Nanobody variants against Immunity protein 8

The target is Immunity protein 8 from Nitrobacteraceae: MKAKVYEGQRTIDGVAVTVDGRTLSTYEEIEQFARTGFEWSYEGEAPRQLAFALLFDHCGDKEIARALSEPFMRSIVANFDNDWALDSNDLDVTITALTNH

The starting nanobody, numbered sequentially along its chain: EVQLLESGGGEVQPGGSLRLSCAASGFTLSNYLMSWYRQAPGKQREWVSIIIDGDATAYAESVKGRFTISRDNAKNTLYLQMSSLRAEDTAVYYCARINLSDLSIRFLQVAKYWGQGTLVTVKP

Structure prediction before any mutation:
């Protein structure tokens, strides 16, 4: 499988989150944590939605993405600056660390 | 301001053990994701291990089961306990503070803040 690159940016028009240059779905139809879309750099429902979306887009497993959404939010998403990037290998390493905890 | 100082490297026989230390200053180590990397002569730097959220850890496949990352928050120090060392573990080892705000962190696997490194030589 090809590695995917996830990127987030804060722009004057709001936040933009992409996967390989395409807009990343919030996946709220799969599991909804927030009604306001994605956020980062703090702990909350919108950052948890971003955590869920990154995990679910990467692994395709709703139960894994749900279970890890909170610790991934706390450890990763809450610590993002205004612009950030992750790839599939970063997600794999993080998932492994969180599941071995 | 931000400084990381690795120590504990040295020469060891195959099957031996070493503990590397990384003293952090200018920041509270427990507030950040911390990693070890290594670079063998003539090779690209490679990721070795990460510690997340206190107890959560992960390892590169080549070191899994042999290396253990840990930290002592009171001493603001990161550790890498290495055992069952092999010749291919010979490298300069770096500790690093992972900066999730860098747009290319995975592509280069380059932390913004890292130490000068400590050499581990495993004799053939």
């Amino acid at each position: 499988m090809k590695a995917k690159v996830y990127e987030g940016q804060r722009t004057i028009d709001g936040v933009a989150v992409t996967v390989d240059g395409r807009t990343l779905s919030t996946y709220e139809e799969i599991e909804q944590f927030a009604r306001t879309g994605f956020e980062w750099s703090y702990e909350g429902e919108a950052p948890r939605q971003l955590a869920f979306a990154l995990l679910f887009d990467h692994c395709g497993d709703k139960e894994i993405a749900r279970a890890l959404s909170e610790p991934f939010m706390r450890s990763i998403v809450a610590n993002f600056d205004n612009d950030w990037a992750l790839d599939s290998n970063d997600l794999d390493v993080t998932i492994t660390a969180l599941t071995n905890h | 301001e931000v400084q990381l100082l690795e120590s504990g490297g040295g020469e060891v026989q195959p099957g031996g053990s070493l503990r590397l230390s990384c003293a952090a200053s200018g920041f509270t180590l427990s507030n950040y994701l911390m990693s070890w990397y290594r670079q063998a002569p003539g090779k690209q730097r490679e990721w070795v291990s990460i510690i997340i959220d206190g107890d959560a850890t992960a390892y590169a496949e080549s070191v899994k089961g042999r290396f253990t990352i840990s930290r002592d928050n009171a001493k603001n120090t990161l550790y890498l306990q290495m055992s069952s060392l092999r010749a291919e573990d010979t490298a300069v080892y770096y500790c690093a503070r992972i900066n999730l705000s860098d747009l290319s962190i995975r592509f280069l696997q380059v932390a913004k803040y890292w130490g000068q490194g400590t050499l581990v030589t495993v004799k053939p």

All structures and binding changes described here are computed predictions, not laboratory measurements.

Q: In the binder's CDR3, Arg106 forms a salt bridge with target Asp87. What does Arg106→Ser do?

A: It is predicted to strengthen binding and becomes the baseline, the best design so far, on which the next round builds. Ser106 gives up the salt bridge and hydrogen-bonds to target Asp90. A small polar side chain probably fits beside these aspartates better than a long one.

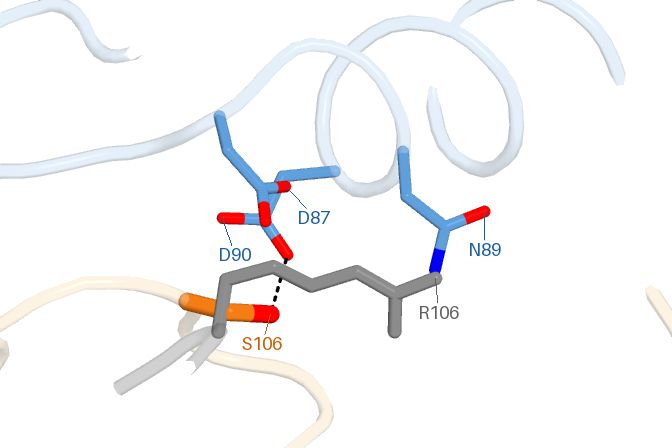
Arg106→Ser near target Asp87, Asn89 and Asp90, with the old side chain gray, the new one orange and target residues blue. Here and below, any dashes link polar atoms that lie close in one sampled model; the description keeps to bonds found in a majority of the models.

Q: Leu33 in CDR1 rests against target Ile76. How does Leu33→Tyr fare?

A: Predicted binding weakens sharply, so Leu33 stays. The variant cannot be placed reliably on the target, which leaves no contacts to interpret. The larger ring may not fit against this helix.

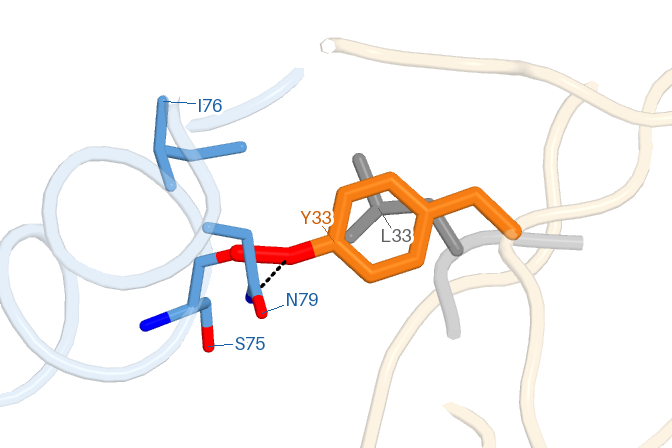
Leu33→Tyr beside target Ser75, Ile76 and Asn79.

Q: Ile52 in CDR2 lies against target Ala97 and Leu98. What comes of Ile52→Leu?

A: Predicted binding is about the same, and the baseline stands. Leucine meets the same two residues, suggesting that either hydrophobic shape serves. Elsewhere, binder Asp53 gains a hydrogen bond to target Ser75 and binder Leu108 reaches target Asn89, without evident benefit.

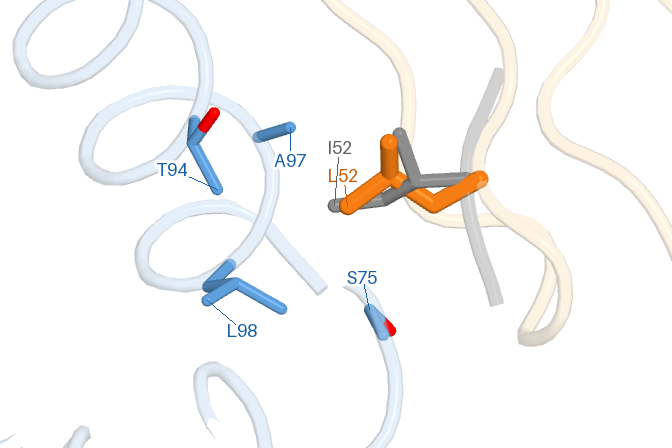
Ile52→Leu with target Thr94, Ala97 and Leu98.

Q: Its CDR2 neighbour Asp53 only grazes target Arg74 and Ser75. What about Ile52→Leu + Asp53→Ile?

A: The pair is predicted to strengthen binding, and both replacements enter the baseline. Ile53 lies against target Asn79 and makes a backbone hydrogen bond to Ser75, while binder Ile105 gains contact with target Val5. Since Leu52 alone makes little difference, the gain probably comes from Ile53, which may settle against the helix more readily than a charged aspartate.

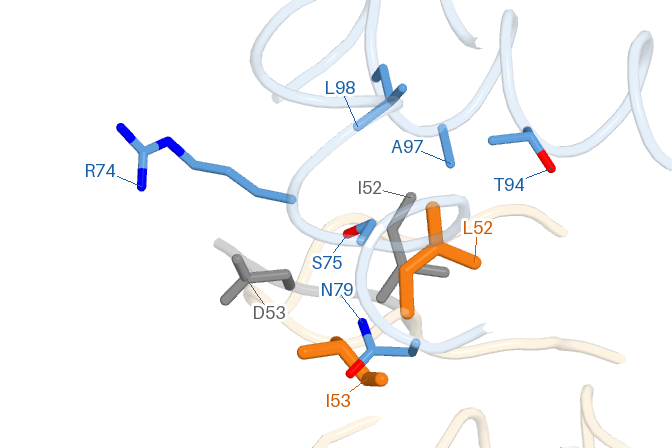
Ile52→Leu + Asp53→Ile with target Ser75, Asn79, Ala97 and Leu98.

Q: Ile105 in CDR3 now touches target Val5. What happens with Ile105→Lys?

A: Modelled binding strengthens, and Lys105 is carried forward. It still touches Val5, and adds a salt bridge to target Glu7 and a backbone-to-backbone hydrogen bond with target Asp87. Lysine seems suited to these strands, offering a hydrocarbon stem to the valine and a positive tip to the glutamate.

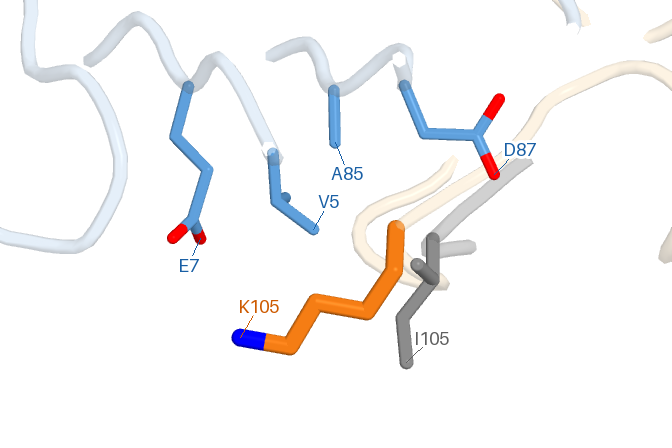
Ile105→Lys among target Val5, Glu7, Ala85 and Asp87.

Q: Ile50 in CDR2 only brushes target Val93, while Lys105 engages target Val5, Glu7 and Asp87. How does Ile50→Leu + Lys105→Gln compare?

A: Binding is predicted to stay roughly level, so neither is kept. Gln105 loses the salt bridge but retains the other contacts. Leu50 sits more fully on Val93, and binder Leu52 reaches target Thr94. The added packing may offset the lost charge pair, or both effects may be small.

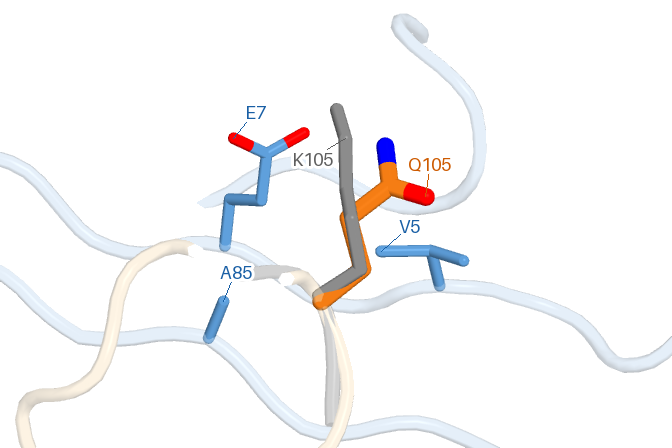
Lys105→Gln with target Val5, Glu7 and Ala85.

Q: Ala58 in CDR2 touches target Ala97. With Lys105 again starting from those strand contacts, what does Ala58→Ser + Lys105→Tyr do?

A: It is predicted to weaken binding and is dropped. Ser58 still meets Ala97, but Tyr105 keeps only the contact with Val5. Binder Leu100 leaves target Ile76, and binder Leu108 shifts its packing from target Asp90 to Asn89. Losing lysine's polar links may unsettle CDR3, though the serine could contribute too.

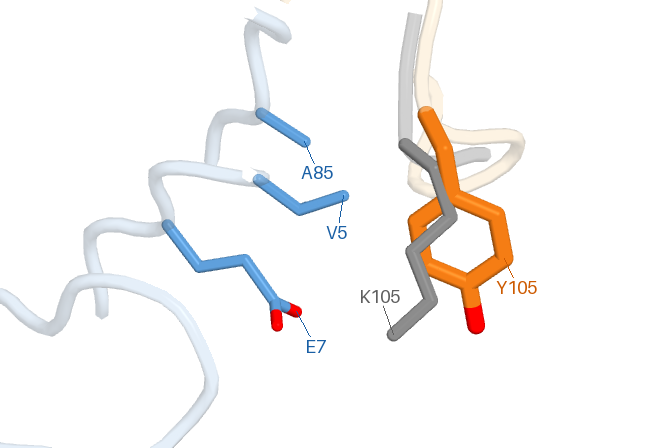
Lys105→Tyr with target Val5, Glu7 and Ala85.

Q: Gly54 in CDR2 makes a backbone hydrogen bond to target His101, and Leu100 in CDR3 nestles against target Ile76, Asn79 and Phe80. What follows from Gly54→Ser + Leu100→Phe?

A: Predicted binding is much weaker, and the baseline holds. Both positions keep their partners, but binder Ile53, Ala56 and Ser101 lose contacts with target Ser75, Leu98 and Asp81, respectively. Binder Asp102 moves against target Trp84 and close to the like-charged Asp83. Extra bulk at either replaced position may push the loops out of place.

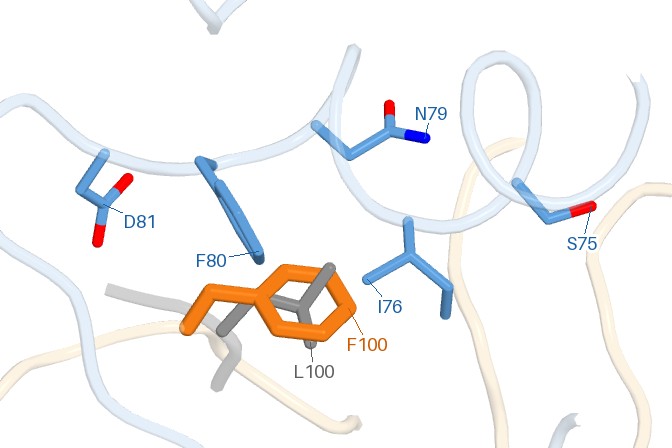
Leu100→Phe beside target Ile76, Asn79 and Phe80.

Q: Asp102 in CDR3 makes only glancing contact with target Trp84 and Ala85, while Lys105 pairs with target Glu7. What is the effect of Asp102→Gly + Lys105→Val?

A: Expected binding hardly moves, and neither replacement is adopted. Gly102 forms a backbone-to-backbone hydrogen bond with target Asp83. Val105 touches target Val5 but loses the links to Glu7 and Asp87, so a gain and a loss may be cancelling.

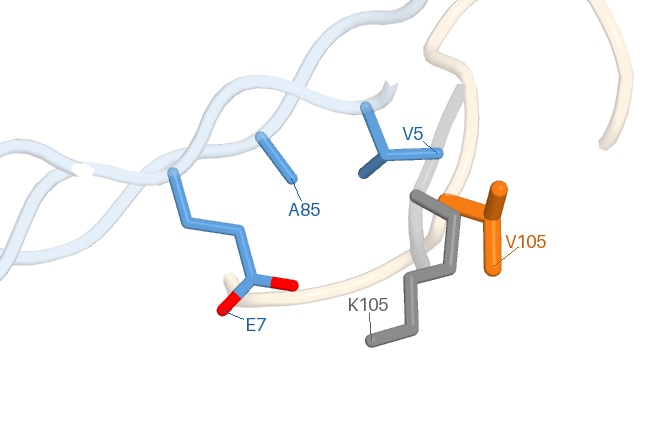
Lys105→Val with target Val5, Glu7 and Ala85.

Q: Ser106 in CDR3 sits against target Asp87 and hydrogen-bonds to Asp90. How does Ser106→Asn turn out?

A: It is predicted to weaken binding greatly, so serine remains. Asn106 touches both aspartates but directs its hydrogen bond to Asp87, and binder Lys105 loses its contact with target Val5 and its backbone bond to Asp87. Taken with the arginine result, this suggests there is room here only for a small side chain.

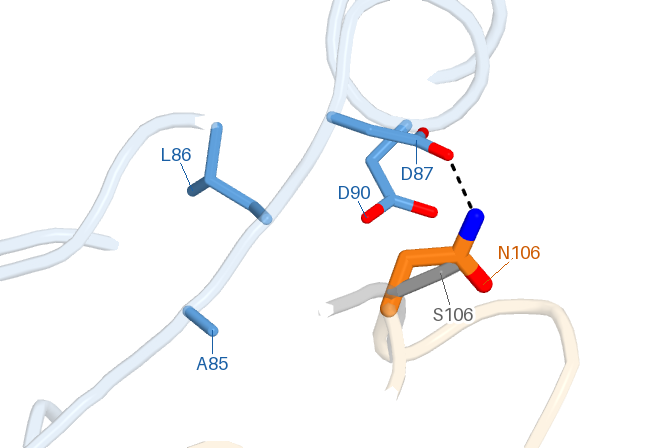
Ser106→Asn near target Leu86, Asp87 and Asp90.

Q: Ile53 in CDR2 engages target Ser75 and Asn79. Phe107 in CDR3 lies on target Leu86 and Asp90, with a backbone hydrogen bond to the latter. What about Ile53→Thr + Phe107→Leu?

A: Modelled binding weakens markedly, and both are discarded. Thr53 only skims the target, while Leu107 holds Asp90 but no longer reaches Leu86. Binder Lys105 loses its links to target Val5 and Asp87, and binder Leu108 its packing against Asp90. The smaller side chains probably fill less of the interface, but their effects cannot be separated.

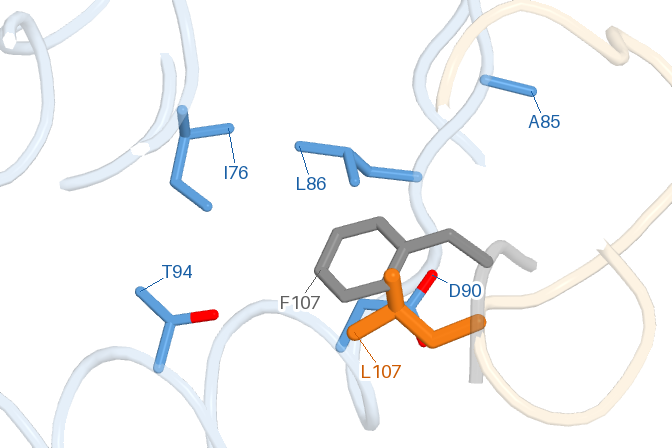
Phe107→Leu with target Ile76, Leu86, Asp90 and Thr94.

Q: Binder Leu100 covers target Ile76, Asn79 and Phe80. What does Leu100→His do by itself?

A: Predicted binding is far weaker, and leucine stays. His100 leaves Ile76 and Phe80 and makes only faint contacts nearby, while binder Lys105 loses its backbone bond to target Asp87. A polar ring seems a poor match for this largely hydrophobic patch.

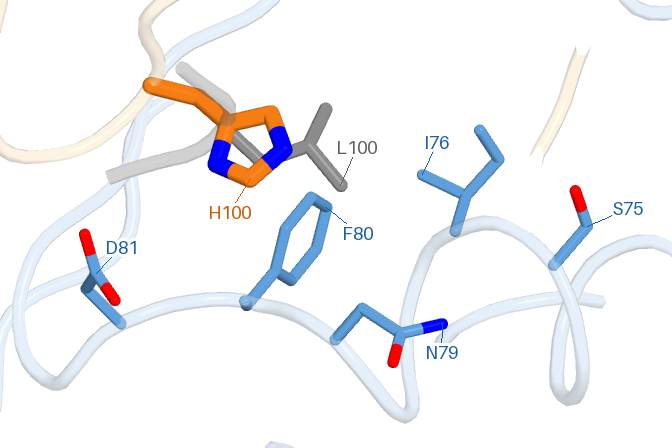
Leu100→His beside target Ile76, Asn79 and Phe80.

Q: In CDR3, Asp102 grazes target Trp84 and Ala85, and Val110 has no lasting contact with the target. What comes of Asp102→Gly + Val110→Gly?

A: Together they are predicted to strengthen binding, and both join the baseline. Gly102 again bonds to the backbone of target Asp83, and binder Leu100 adds a backbone-to-backbone hydrogen bond with target Asp81. Removing a negative charge near these aspartates may let the loop lie closer. Gly110 makes no persistent contact but could alter the loop's shape, so neither replacement earns sole credit.

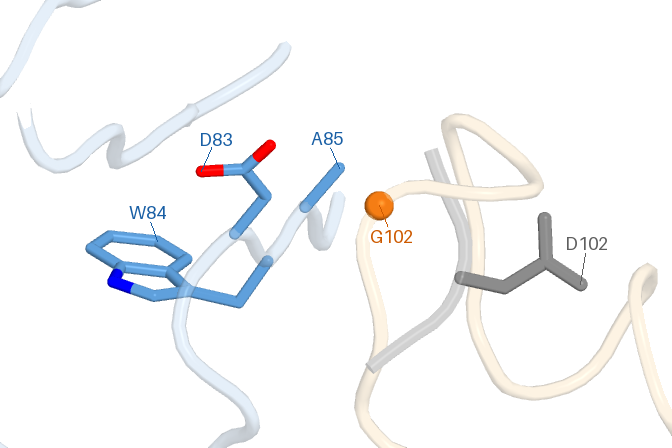
Asp102→Gly beside target Asp83, Trp84 and Ala85.

Q: Also in CDR3, Asn99 lightly touches target Asp81, and Gln109 has no regular partner on the target. How does Asn99→Asp + Gln109→Leu fare?

A: Predicted binding is essentially unchanged, and the baseline is retained. Neither new residue holds a contact with the target, which probably explains why these changes in chemistry are tolerated.

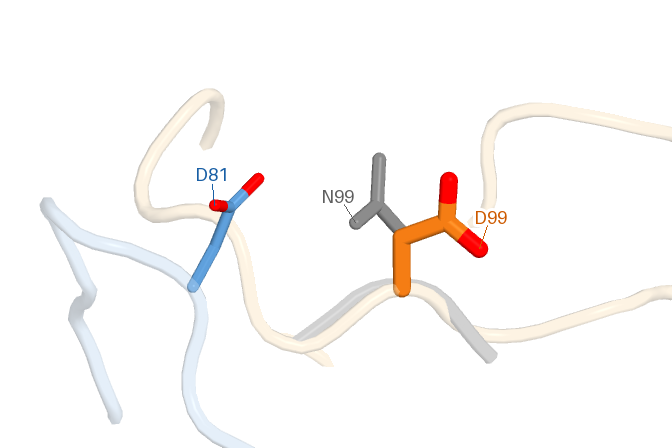
Asn99→Asp near target Asp81.

Q: Binder Phe107 rests on target Leu86 and binder Leu108 on target Val93, and both touch target Asp90 and make backbone hydrogen bonds to it. What happens with Phe107→Lys + Leu108→Ser?

A: The pair is predicted to weaken binding severely and is rejected. No dependable bound arrangement emerges, so the new contacts are unknown. Removing adjacent hydrophobic side chains plausibly deprives CDR3 of an anchor.

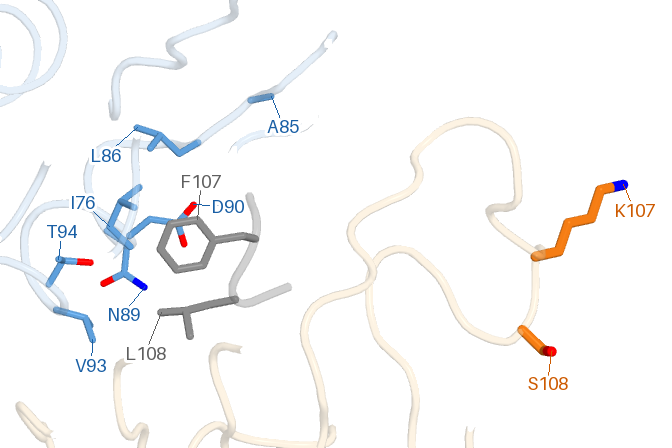
Phe107→Lys + Leu108→Ser laid onto the earlier design's pose, with target Leu86, Asp90 and Val93.

Q: What if only the residue lying on target Leu86 and Asp90 changes, through Phe107→Met?

A: Computed binding is about level, and Phe107 stays. Methionine keeps the same contacts, so a long hydrophobic side chain can apparently stand in for the ring. Binder Ser106 gains a hydrogen bond to target Asp87 as binder Lys105 loses its own, and binder Leu33 and Leu108 shed some packing, with little net effect.

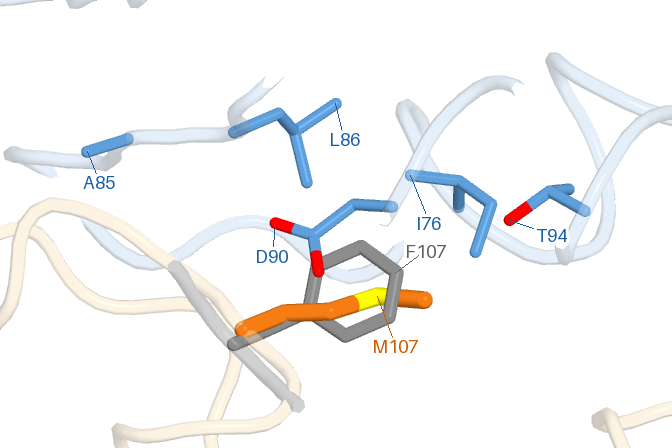
Phe107→Met with target Ile76, Leu86, Asp90 and Thr94.

Q: Binder Ala58 touches target Ala97, and binder Leu100 covers target Ile76, Asn79 and Phe80 while bonding to the backbone of Asp81. What does Ala58→Asp + Leu100→Gly do?

A: Predicted binding weakens steeply, and neither is kept. Asp58 touches target Val93, Thr96 and Ala97, but Gly100 leaves its patch uncovered. Binder Ser101 loses target Asp81, and binder Lys105 its backbone bond to target Asp87. Losing the leucine is a likely cause, in line with the histidine round, though placing a charge against the helix may also cost something.

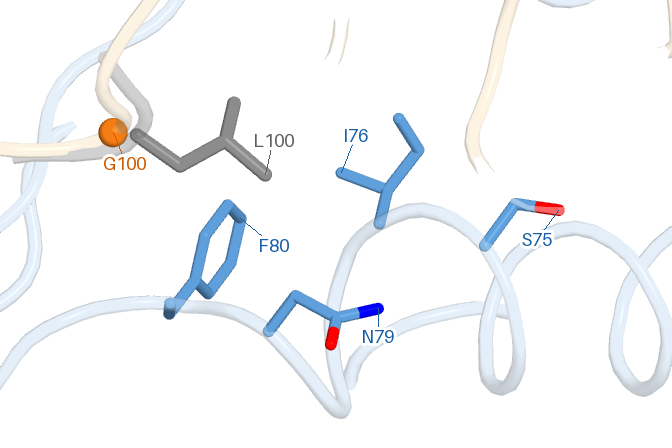
Leu100→Gly beside target Ile76, Asn79 and Phe80.

Q: Leu108 in CDR3 lies against target Asp90 and Val93, with a backbone hydrogen bond to Asp90. How does Leu108→Lys compare?

A: It is predicted to weaken binding, so leucine is retained. Despite the nearby negative charge, Lys108 finds no stable partner. The hydrogen bonds from binder Lys105 to target Asp87 and from binder Ser106 to target Asp90 also disappear. Leucine's hydrophobic contact probably helps hold this whole stretch in place.

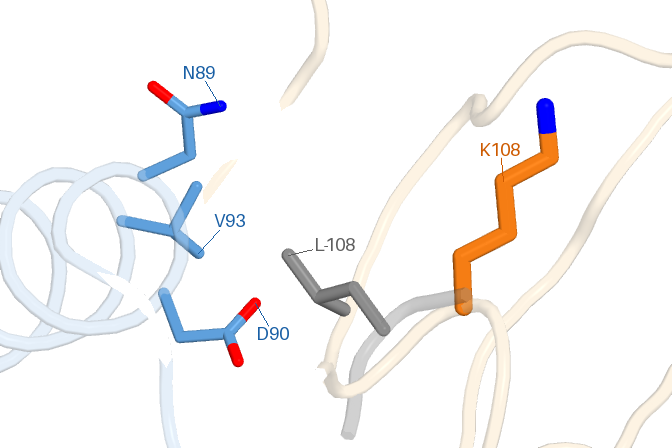
Leu108→Lys near target Asn89, Asp90 and Val93.

The best design overall carries Ile52→Leu + Asp53→Ile + Asp102→Gly + Ile105→Lys + Arg106→Ser + Val110→Gly. It is predicted to bind far more strongly than the start, and its interface is modelled with confidence.

Its sequence is: EVQLLESGGGEVQPGGSLRLSCAASGFTLSNYLMSWYRQAPGKQREWVSIILIGDATAYAESVKGRFTISRDNAKNTLYLQMSSLRAEDTAVYYCARINLSGLSKSFLQGAKYWGQGTLVTVKP

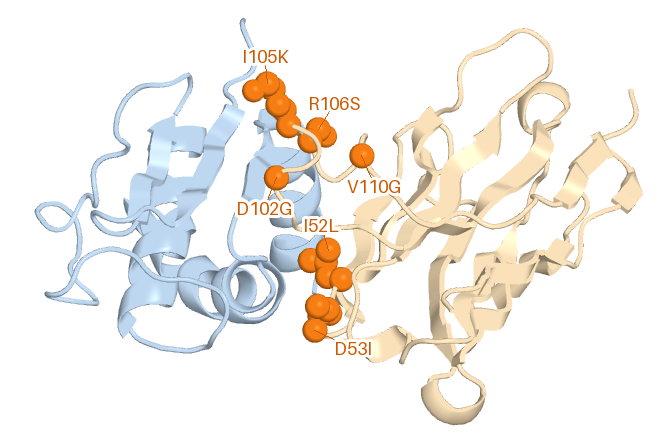
The whole final complex, with the target pale blue, the binder pale orange and the side chains that differ from the start as orange spheres.

Against this target, the predictions favor an interface carried mainly by CDR3 and anchored by hydrophobic side chains. These are leucine at binder position 100 on target Ile76 and Phe80, phenylalanine or methionine at 107 reaching target Leu86, and leucine at 108 on target Val93. Between them, they favor a small serine at 106 bonded to target Asp90 and lysine at 105 paired with target Glu7, although glutamine and valine at 105 break even alongside other replacements. Glycines at 102 and 110 are favored as a pair, with the loop bonding to the target's backbone at Asp81 and Asp83. In CDR2, isoleucine suits position 53, and either leucine or isoleucine suits 52.

The predictions argue against tyrosine at binder position 33, histidine at 100, asparagine or arginine at 106, and lysine at 108. Phenylalanine or glycine at 100, tyrosine at 105, and leucine or lysine at 107 also look unfavorable, though each appears only alongside another replacement. Although the site is rich in acidic residues, positive charge is no general remedy: it appears to help only where it preserves close packing and the loop's hydrogen bonds.